Biochemist: The target is an ABC transporter ATP-binding protein from Cytophagales.

Target sequence: MFRIELHQLGKRFNKEVIFKGLDYEFESGRSYALTGPNGSGKSTLLQIISGFTLPTDGKVKYSYNEREVEAENVFKHLAIATPYMELIEAFTLYELLDFHFKFRVPREGYSIDTVMETAYLSNARNKYVKNFSSGMKQRVKLALAFYSQSEIVLLDEPTTNLDRQGMDWYQEQLLTLGPCLTIIASNQQAEYEKCSNVLSISDYK

Starting nanobody, numbered sequentially: QVQLQESGGGLVQPGGSLRLSCAASGSISSIKYMGWYRQPPGKQREWVATINGKDITVYADSVKGRFAISRDNAKNTVYLQMNDLKPEDTAVYYCNANARFGTSWGQGTQVTVSS

This is the structural model for those sequences.
């Protein structure tokens, strides 16, 4: 069971305050939306939560099974999808998944074949990623996050470039993350409408 | 943010060897995998090799058996050992770090293979 606590958290870039005085708690088995306009600090807060960026003020405390986890070790528990991730475009879909799952353990019950089937990508098995549409690339990024074994799932603007079928698929897969601590950075209600909790970044400006 | 610095390029005769280095600093824990790309004169940049955090490696067909990618975690450095170099390997070689919140590139190091 993972717990993430934000204590009087603040972040500034030069003179610009992104947010300040943020007190909040995230815990396993729940889903949370970070909301606000583009540029409001949603991705910045995700980066701080993931341990990849330091806050300017305050602190983040991470606990796994009631034991404190150092920020530099949090990445071992994360699966992340962001629009800024790049795929190795020289790979076919199969090569990409094979490479990834030699590095990350698949979520229980998944293999490379079932990942492709569940993501509706089996027809692209031998297609090079460089020839994927932006929607297909987004679907692959989401699949890597959904089907990698992790305790924490972080999604940044997850339905960017998805069509309606992709959105429906996303919403169905999101429900399969039951025991995970899930955090979604979004400015579109459809991306987070099933979240149990909403944190508006604007409230901490 | 991840910063990358390449070194080890130079002039070498066909059949020779070079070892490129890429030192990473900054947000190292955010890196998923690192790799090498190259840009031959007048051509587009092309992928060469990639290594992940469990030392799983993959190579472009044009370099398999001649090039070896490896890493030294203590130094946060990735290497490209290039053997049996050919004139067509002449290029600017770029190190790449694919991180969870973005991709970083080095400034490149020139490798010239000339008879």
């Amino acid at each position: 069971m993972f717990r993430i606590e934000l204590h009087q958290l603040g972040k500034r870039f030069n003179k610009e305050v992104i947010f300040k005085g943020l007190d909040y708690e995230f815990e396993s088995g729940r889903s949370y939306a970070l909301t606000g306009p583009n540029g409001s600090g949603k991705s910045t807060l995700l980066q701080i939560i993931s341990g990849f960026t330091l806050p300017t003020d305050g602190k983040v405390k991470y606990s796994y099974n009631e034991r404190e986890v150092e920020a530099e070790n949090v990445f071992k528990h994360l699966a992340i999808a962001t629009p800024y991730m790049e795929l190795i475009e020289a790979f076919t879909l199969y090569e990409l998944l094979d490479f990834h799952f030699k590095f990350r353990v698949p979520r229980e019950g998944y293999s490379i074949d079932t990942v492709m089937e569940t993501a509706y990508l089996s027809n692209a098995r031998n297609k090079y990623v460089k020839n994927f549409s932006s929607g297909m690339k987004q679907r692959v990024k989401l699949a890597l996050a959904f089907y990698s074994q992790s305790e924490i799932v972080l999604l940044d603007e997850p339905t960017t470039n998805l069509d309606r079928q992709g959105m429906d698929w996303y919403q169905e897969q999101l429900l399969t993350l039951g025991p995970c601590l899930t955090i979604i950075a979004s400015n579109q209600q459809a991306e987070y409408e099933k979240c149990s909790n909403v944190l508006s970044i604007s409230d901490y400006k | 943010q991840v910063q990358l610095q390449e070194s080890g390029g130079g002039l070498v005769q066909p059949g020779g060897s070079l070892r490129l280095s890429c030192a990473a600093s900054g947000s190292i824990s955010s890196i998923k995998y690192m790799g090498w790309y190259r840009q031959p004169p007048g051509k587009q940049r092309e992928w060469v090799a990639t290594i992940n955090g469990k030392d799983i490696t993959v190579y472009a067909d044009s370099v398999k058996g001649r090039f070896a990618i490896s890493r030294d975690n203590a130094k946060n450095t990735v290497y490209l050992q290039m053997n049996d170099l050919k004139p067509e390997d002449t290029a600017v070689y770029y190190c790449n770090a694919n991180a969870r919140f973005g991709t970083s590139w080095g400034q490149g190091t020139q490798v010239t293979v000339s008879s």

Structural biologist: All structures and binding effects here are computed, not measured.

Biochemist: The first trial is S30A, in the nanobody's CDR1, where serine rests against target F52. What happens?

Structural biologist: It is predicted to be harmless. Alanine keeps that contact, and binder F101 picks up target S50. The hydroxyl seems dispensable, but with no gain, the starting sequence remains the working design.

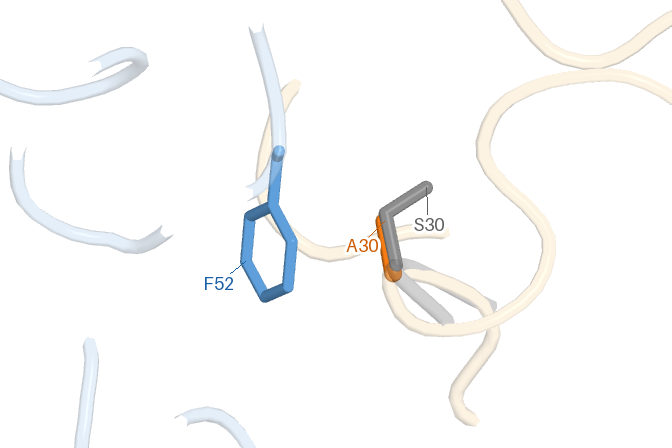
S30A beside target F52, with the old side chain gray, the new one orange and target residues blue. Each close-up shows one of several predicted models, with close polar atoms joined by dashes; the text goes by what most predictions agree on, which may be fewer bonds.

Biochemist: In CDR3, N98 hydrogen-bonds to the backbone of target E86. What about N98Q?

Structural biologist: That is predicted to be harmful, and the variant has no reliable binding pose. Glutamine's extra methylene may push the amide out of position for that bond. Asparagine stays.

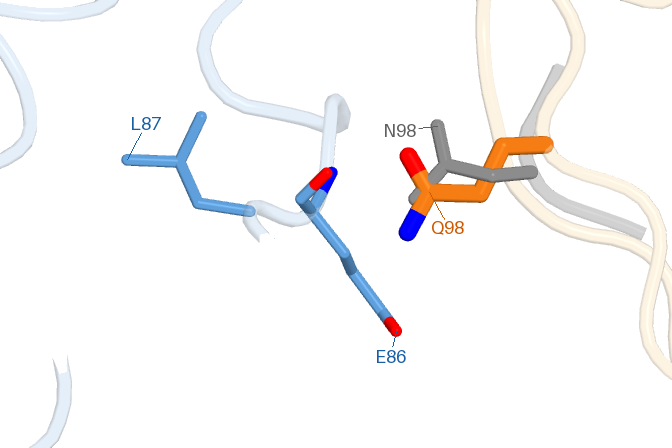
N98Q with target E86 and L87.

Biochemist: And I51T in CDR2, where isoleucine only grazes target F99?

Structural biologist: The prediction is very harmful, with no trustworthy complex. So faint a contact cannot explain that. This position usually faces a nanobody's core, so a polar group might unsettle CDR2 from within. Isoleucine is kept.

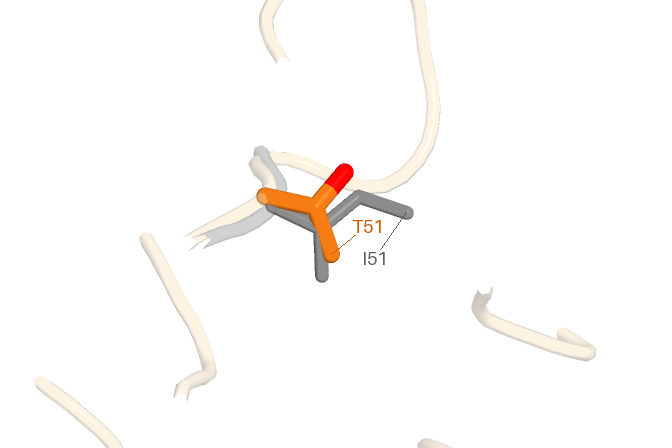
I51T, with the variant laid onto the earlier design's pose and no target residue close enough to draw.

Biochemist: Y33 in CDR1 lies against target I88 and F99. How does Y33E fare?

Structural biologist: It too is predicted to be very harmful, leaving the pose uncertain. The likely cost is trading an aromatic ring for a charge on a hydrophobic patch, near the target's acidic E86. Tyrosine remains.

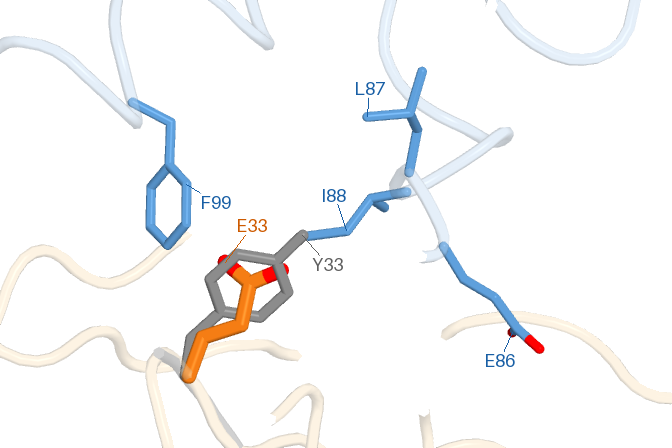
Y33E, laid onto the earlier design's pose, with target E86, L87, I88 and F99.

Biochemist: T103 in CDR3 both touches and hydrogen-bonds to target E86. What does T103I do?

Structural biologist: A very harmful effect is predicted, and no convincing pose emerges. Isoleucine keeps the branched shape but is larger and lacks the hydroxyl, probably a poor match for glutamate. Threonine stays.

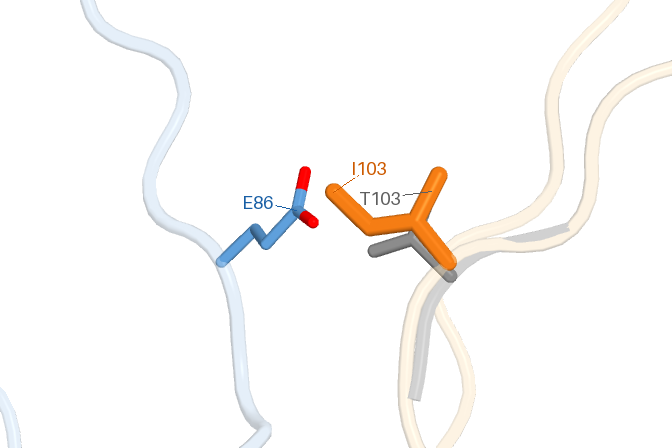
T103I, laid onto the earlier design's pose, with target E86.

Biochemist: R100 in CDR3 contacts target F52 and I80, and its backbone hydrogen-bonds to target T82. It also sits near another positive charge, target R104. What about R100L?

Structural biologist: It is predicted to be harmless, with no advantage, so it is not adopted. Leucine removes the like-charge pairing but retains only the I80 contact. Relief from repulsion may roughly offset the lost interactions.

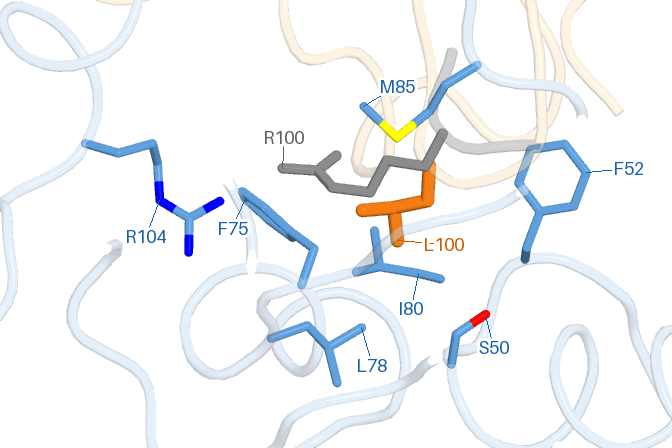
R100L among target S50, F52, F75, L78, I80, M85 and R104.

Biochemist: Its neighbor F101 nestles among target L46, Q47, F52, I80 and T82. How does F101Y compare?

Structural biologist: Harmless again, in the prediction. Tyrosine gives up target I80, reaches Y84, and hydrogen-bonds to D156 and, through its backbone, to T82. Binder R100 loses target F52 and its own T82 bond while engaging F75, and binder T103 gains a bond to target E86's backbone. This looks like an even exchange, and phenylalanine stays.

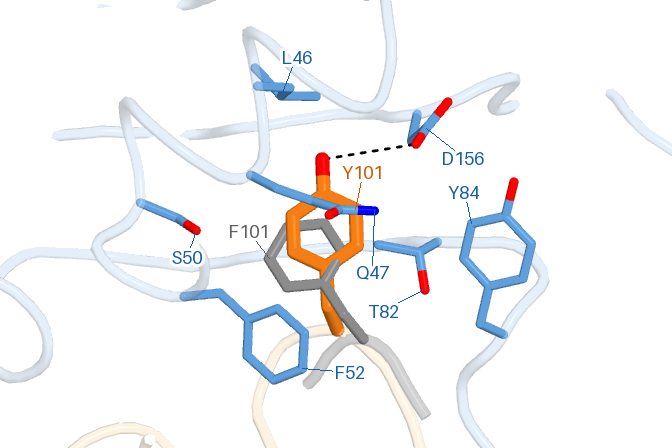
F101Y among target L46, Q47, S50, F52, T82, Y84 and D156.

Biochemist: And F101L, in that same pocket?

Structural biologist: That mutation is predicted to be very harmful, with no dependable pose, and is dropped. Since tyrosine is tolerated, the pocket probably needs the size and flat face of a ring, beyond mere hydrophobicity.

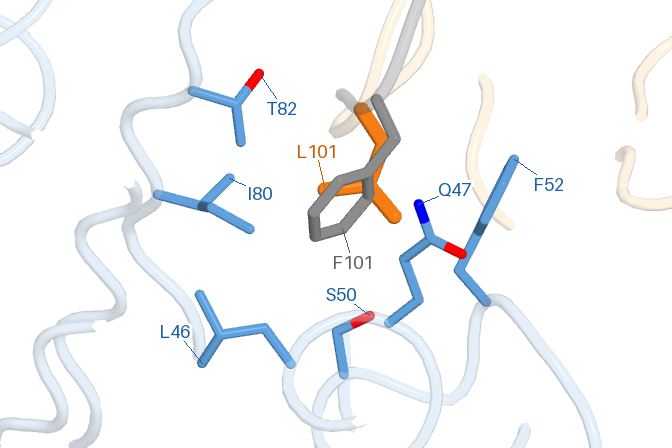
F101L among target L46, Q47, S50, F52, I80 and T82.

Biochemist: Back to binder R100, lying on target F52 and I80 near R104. What does R100Y give?

Structural biologist: It is predicted to be very helpful and enters the working design. Tyrosine preserves both contacts and the backbone bond to target T82, while shedding the positive charge. Leucine also sheds the charge, to no net benefit, so the gain probably comes from pairing neutrality with a ring that still covers F52 and I80.

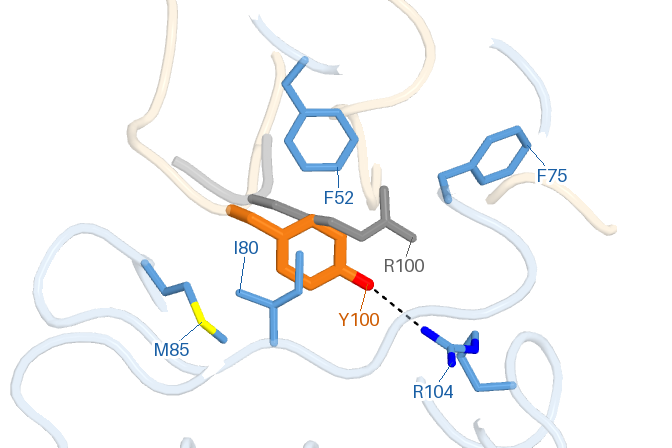
R100Y with target F52, F75, I80, M85 and R104.

Biochemist: Starting from that tyrosine and its contacts, what about Y100H?

Structural biologist: Histidine is predicted to be harmful. It keeps target I80 and the T82 bond, and adds a hydrogen bond to I80's backbone, but loses F52. The extra bond apparently cannot compensate for a smaller, more polar ring. Tyrosine stays.

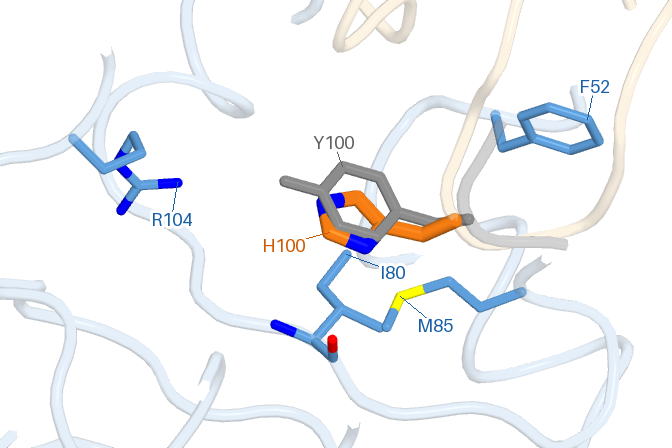
Y100H with target F52, I80, M85 and R104.

Biochemist: K32 in CDR1 just brushes target M85, E86 and F103. What comes of K32L?

Structural biologist: The swap is predicted to be harmless. Leucine settles against target M85, a compatible hydrophobic partner, but this contact seems to add little overall. Lysine is retained.

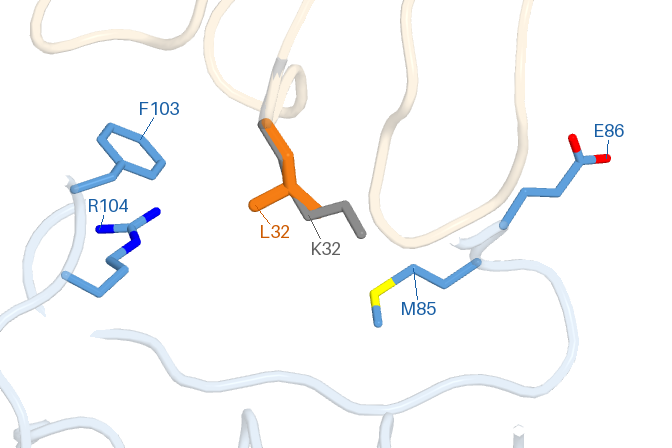
K32L near target M85, E86, F103 and R104.

Biochemist: How about Y100N, replacing the binder's ring on target F52 and I80?

Structural biologist: A harmful result is predicted, so it is set aside. Asparagine holds target I80 and the backbone bond to T82 but, like histidine, misses F52. A short amide probably covers too little of this hydrophobic surface.

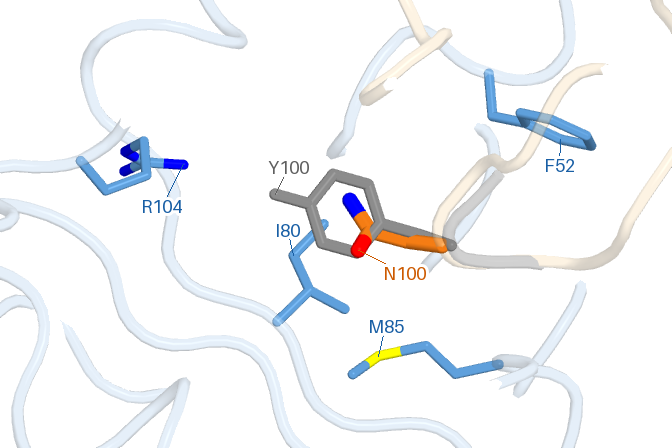
Y100N with target F52, I80, M85 and R104.

Biochemist: G102 in CDR3 makes only glancing contact with target Y84. What about G102P?

Structural biologist: Proline is predicted to be very harmful. It does contact target F52 and Y84, while binder Q1 gains a backbone bond with target F52 and binder F101 reaches target S50. But binder Y100 comes off target F52. Proline's constrained backbone may distort the loop that presents both aromatic rings. Glycine stays.

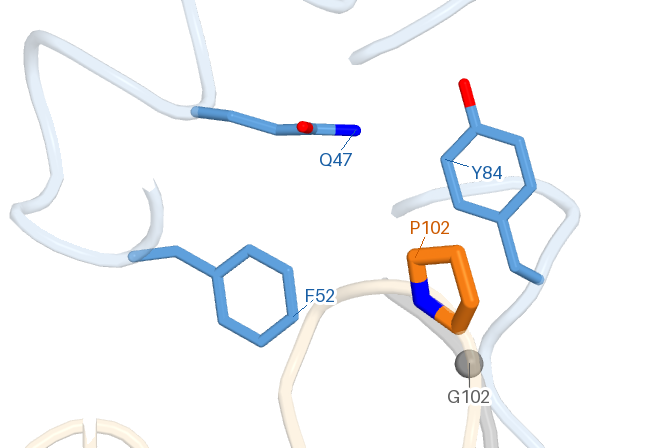
G102P with target Q47, F52 and Y84.

Biochemist: In CDR2, N52 sits against F99 and F103 on a target helix. How does N52M do?

Structural biologist: It is predicted to be harmless. Methionine keeps both and adds target H100. Binder I56 takes over binder K54's contact with target F103, and binder Y33 gains a hydrogen bond to target E86's backbone. The longer side chain seems to rearrange contacts without net benefit, so it is not carried forward.

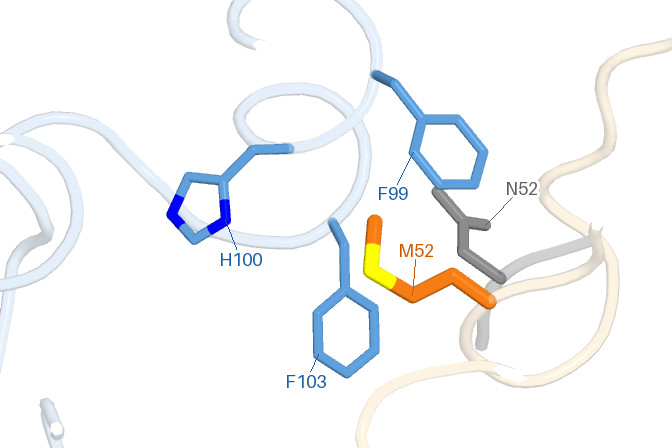
N52M with target F99, H100 and F103.

Biochemist: And I51V, at the binder position that scarcely reaches target F99?

Structural biologist: The prediction is harmless, though isoleucine stays. Valine has the same faint contact. It is close to threonine in size and shape, so their contrast suggests that this position needs to be nonpolar, probably for the nanobody's own structure.

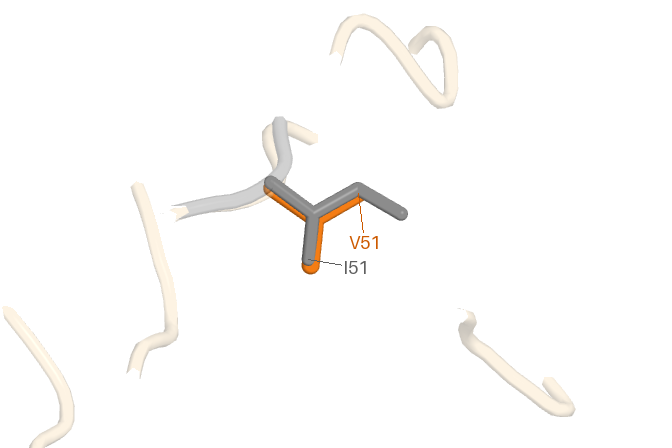
I51V, with no target residue close enough to draw.

Biochemist: What about Y100T, where the binder's tyrosine covers target F52 and I80 and its backbone bonds to T82?

Structural biologist: That is predicted to be very harmful, and tyrosine is kept. Threonine still touches target F52 and I80 but loses the T82 bond. Touching F52 is apparently not enough: a small, branched side chain may cover it poorly and shift the backbone.

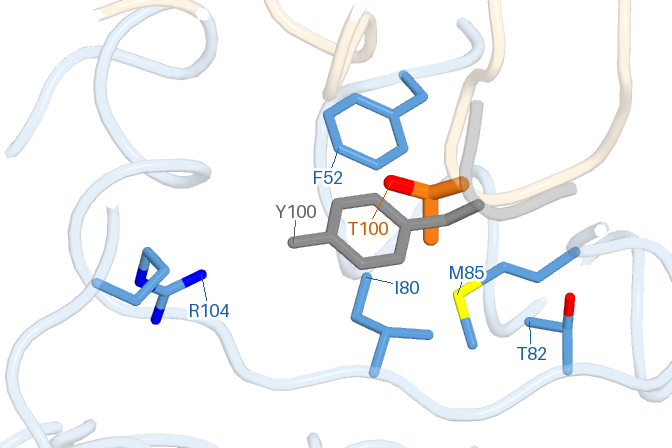
Y100T with target F52, I80, T82, M85 and R104.

Biochemist: Returning to binder N52, against target F99 and F103, what does N52S do?

Structural biologist: Serine is predicted to be helpful and joins R100Y in the working design. It touches the same target residues, so the contacts do not explain the gain. A compact side chain may fit more easily against the helix, although methionine's result suggests that bulk is tolerated.

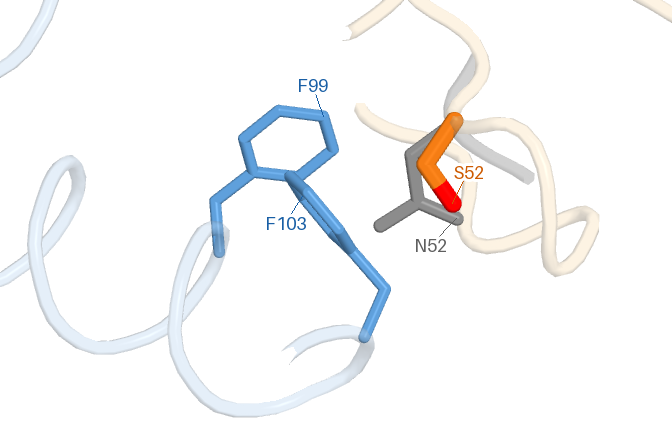
N52S with target F99 and F103.

Biochemist: With Y100 and S52 now in the binder, how does F101L fare, replacing the ring among target L46, Q47, F52, I80 and T82?

Structural biologist: It is predicted to be harmful, though less severely than before. Leucine keeps only target Q47 and F52, and binder S29 loses its contact with target F52. The improved surroundings may hold the complex in place, but leucine still seems to underfill the pocket. Phenylalanine stays.

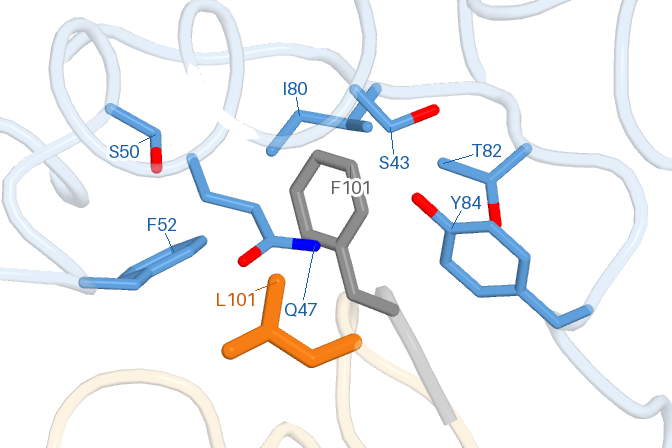
F101L with target S43, Q47, S50, F52, I80, T82 and Y84.

Biochemist: Which design comes out best overall?

Structural biologist: The one carrying R100Y and N52S. It is predicted to bind far better than the start, with a confidently modelled interface in which binder Y100 also hydrogen-bonds to target R104.

Final sequence: QVQLQESGGGLVQPGGSLRLSCAASGSISSIKYMGWYRQPPGKQREWVATISGKDITVYADSVKGRFAISRDNAKNTVYLQMNDLKPEDTAVYYCNANAYFGTSWGQGTQVTVSS

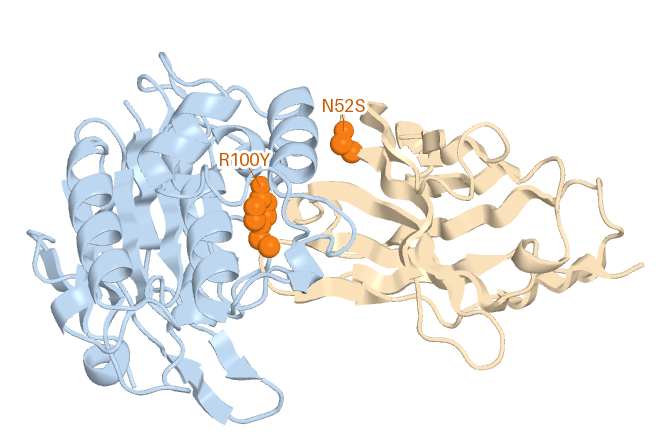
The whole final complex, with the target pale blue, the binder pale orange and the side chains that differ from the start as orange spheres.

Biochemist: So what does this target want from a binder?

Structural biologist: The predictions favor covering two largely hydrophobic patches. Around target L46, F52 and I80, they favor large aromatics in CDR3: tyrosine at binder position 100, with its backbone bonded to target T82, and phenylalanine or tyrosine at 101. Around target I88, F91, F99 and F103, they favor the binder's Y33 ring and serine at 52. Binder W47, T50, I56 and V58 also pack there, though none is tested by mutation.

Beside target E86, the short polar side chains of binder N98 and T103 are preferred. Within the nanobody, position 51 is best kept nonpolar, and glycine at 102 is favored over proline, while 30 and 32 tolerate the changes tried.

The predictions argue against a positive charge near target R104, glutamate at binder position 33, longer side chains at 98 or 103, and smaller ones at 100 or 101. Extra contacts alone do not reliably improve predicted binding.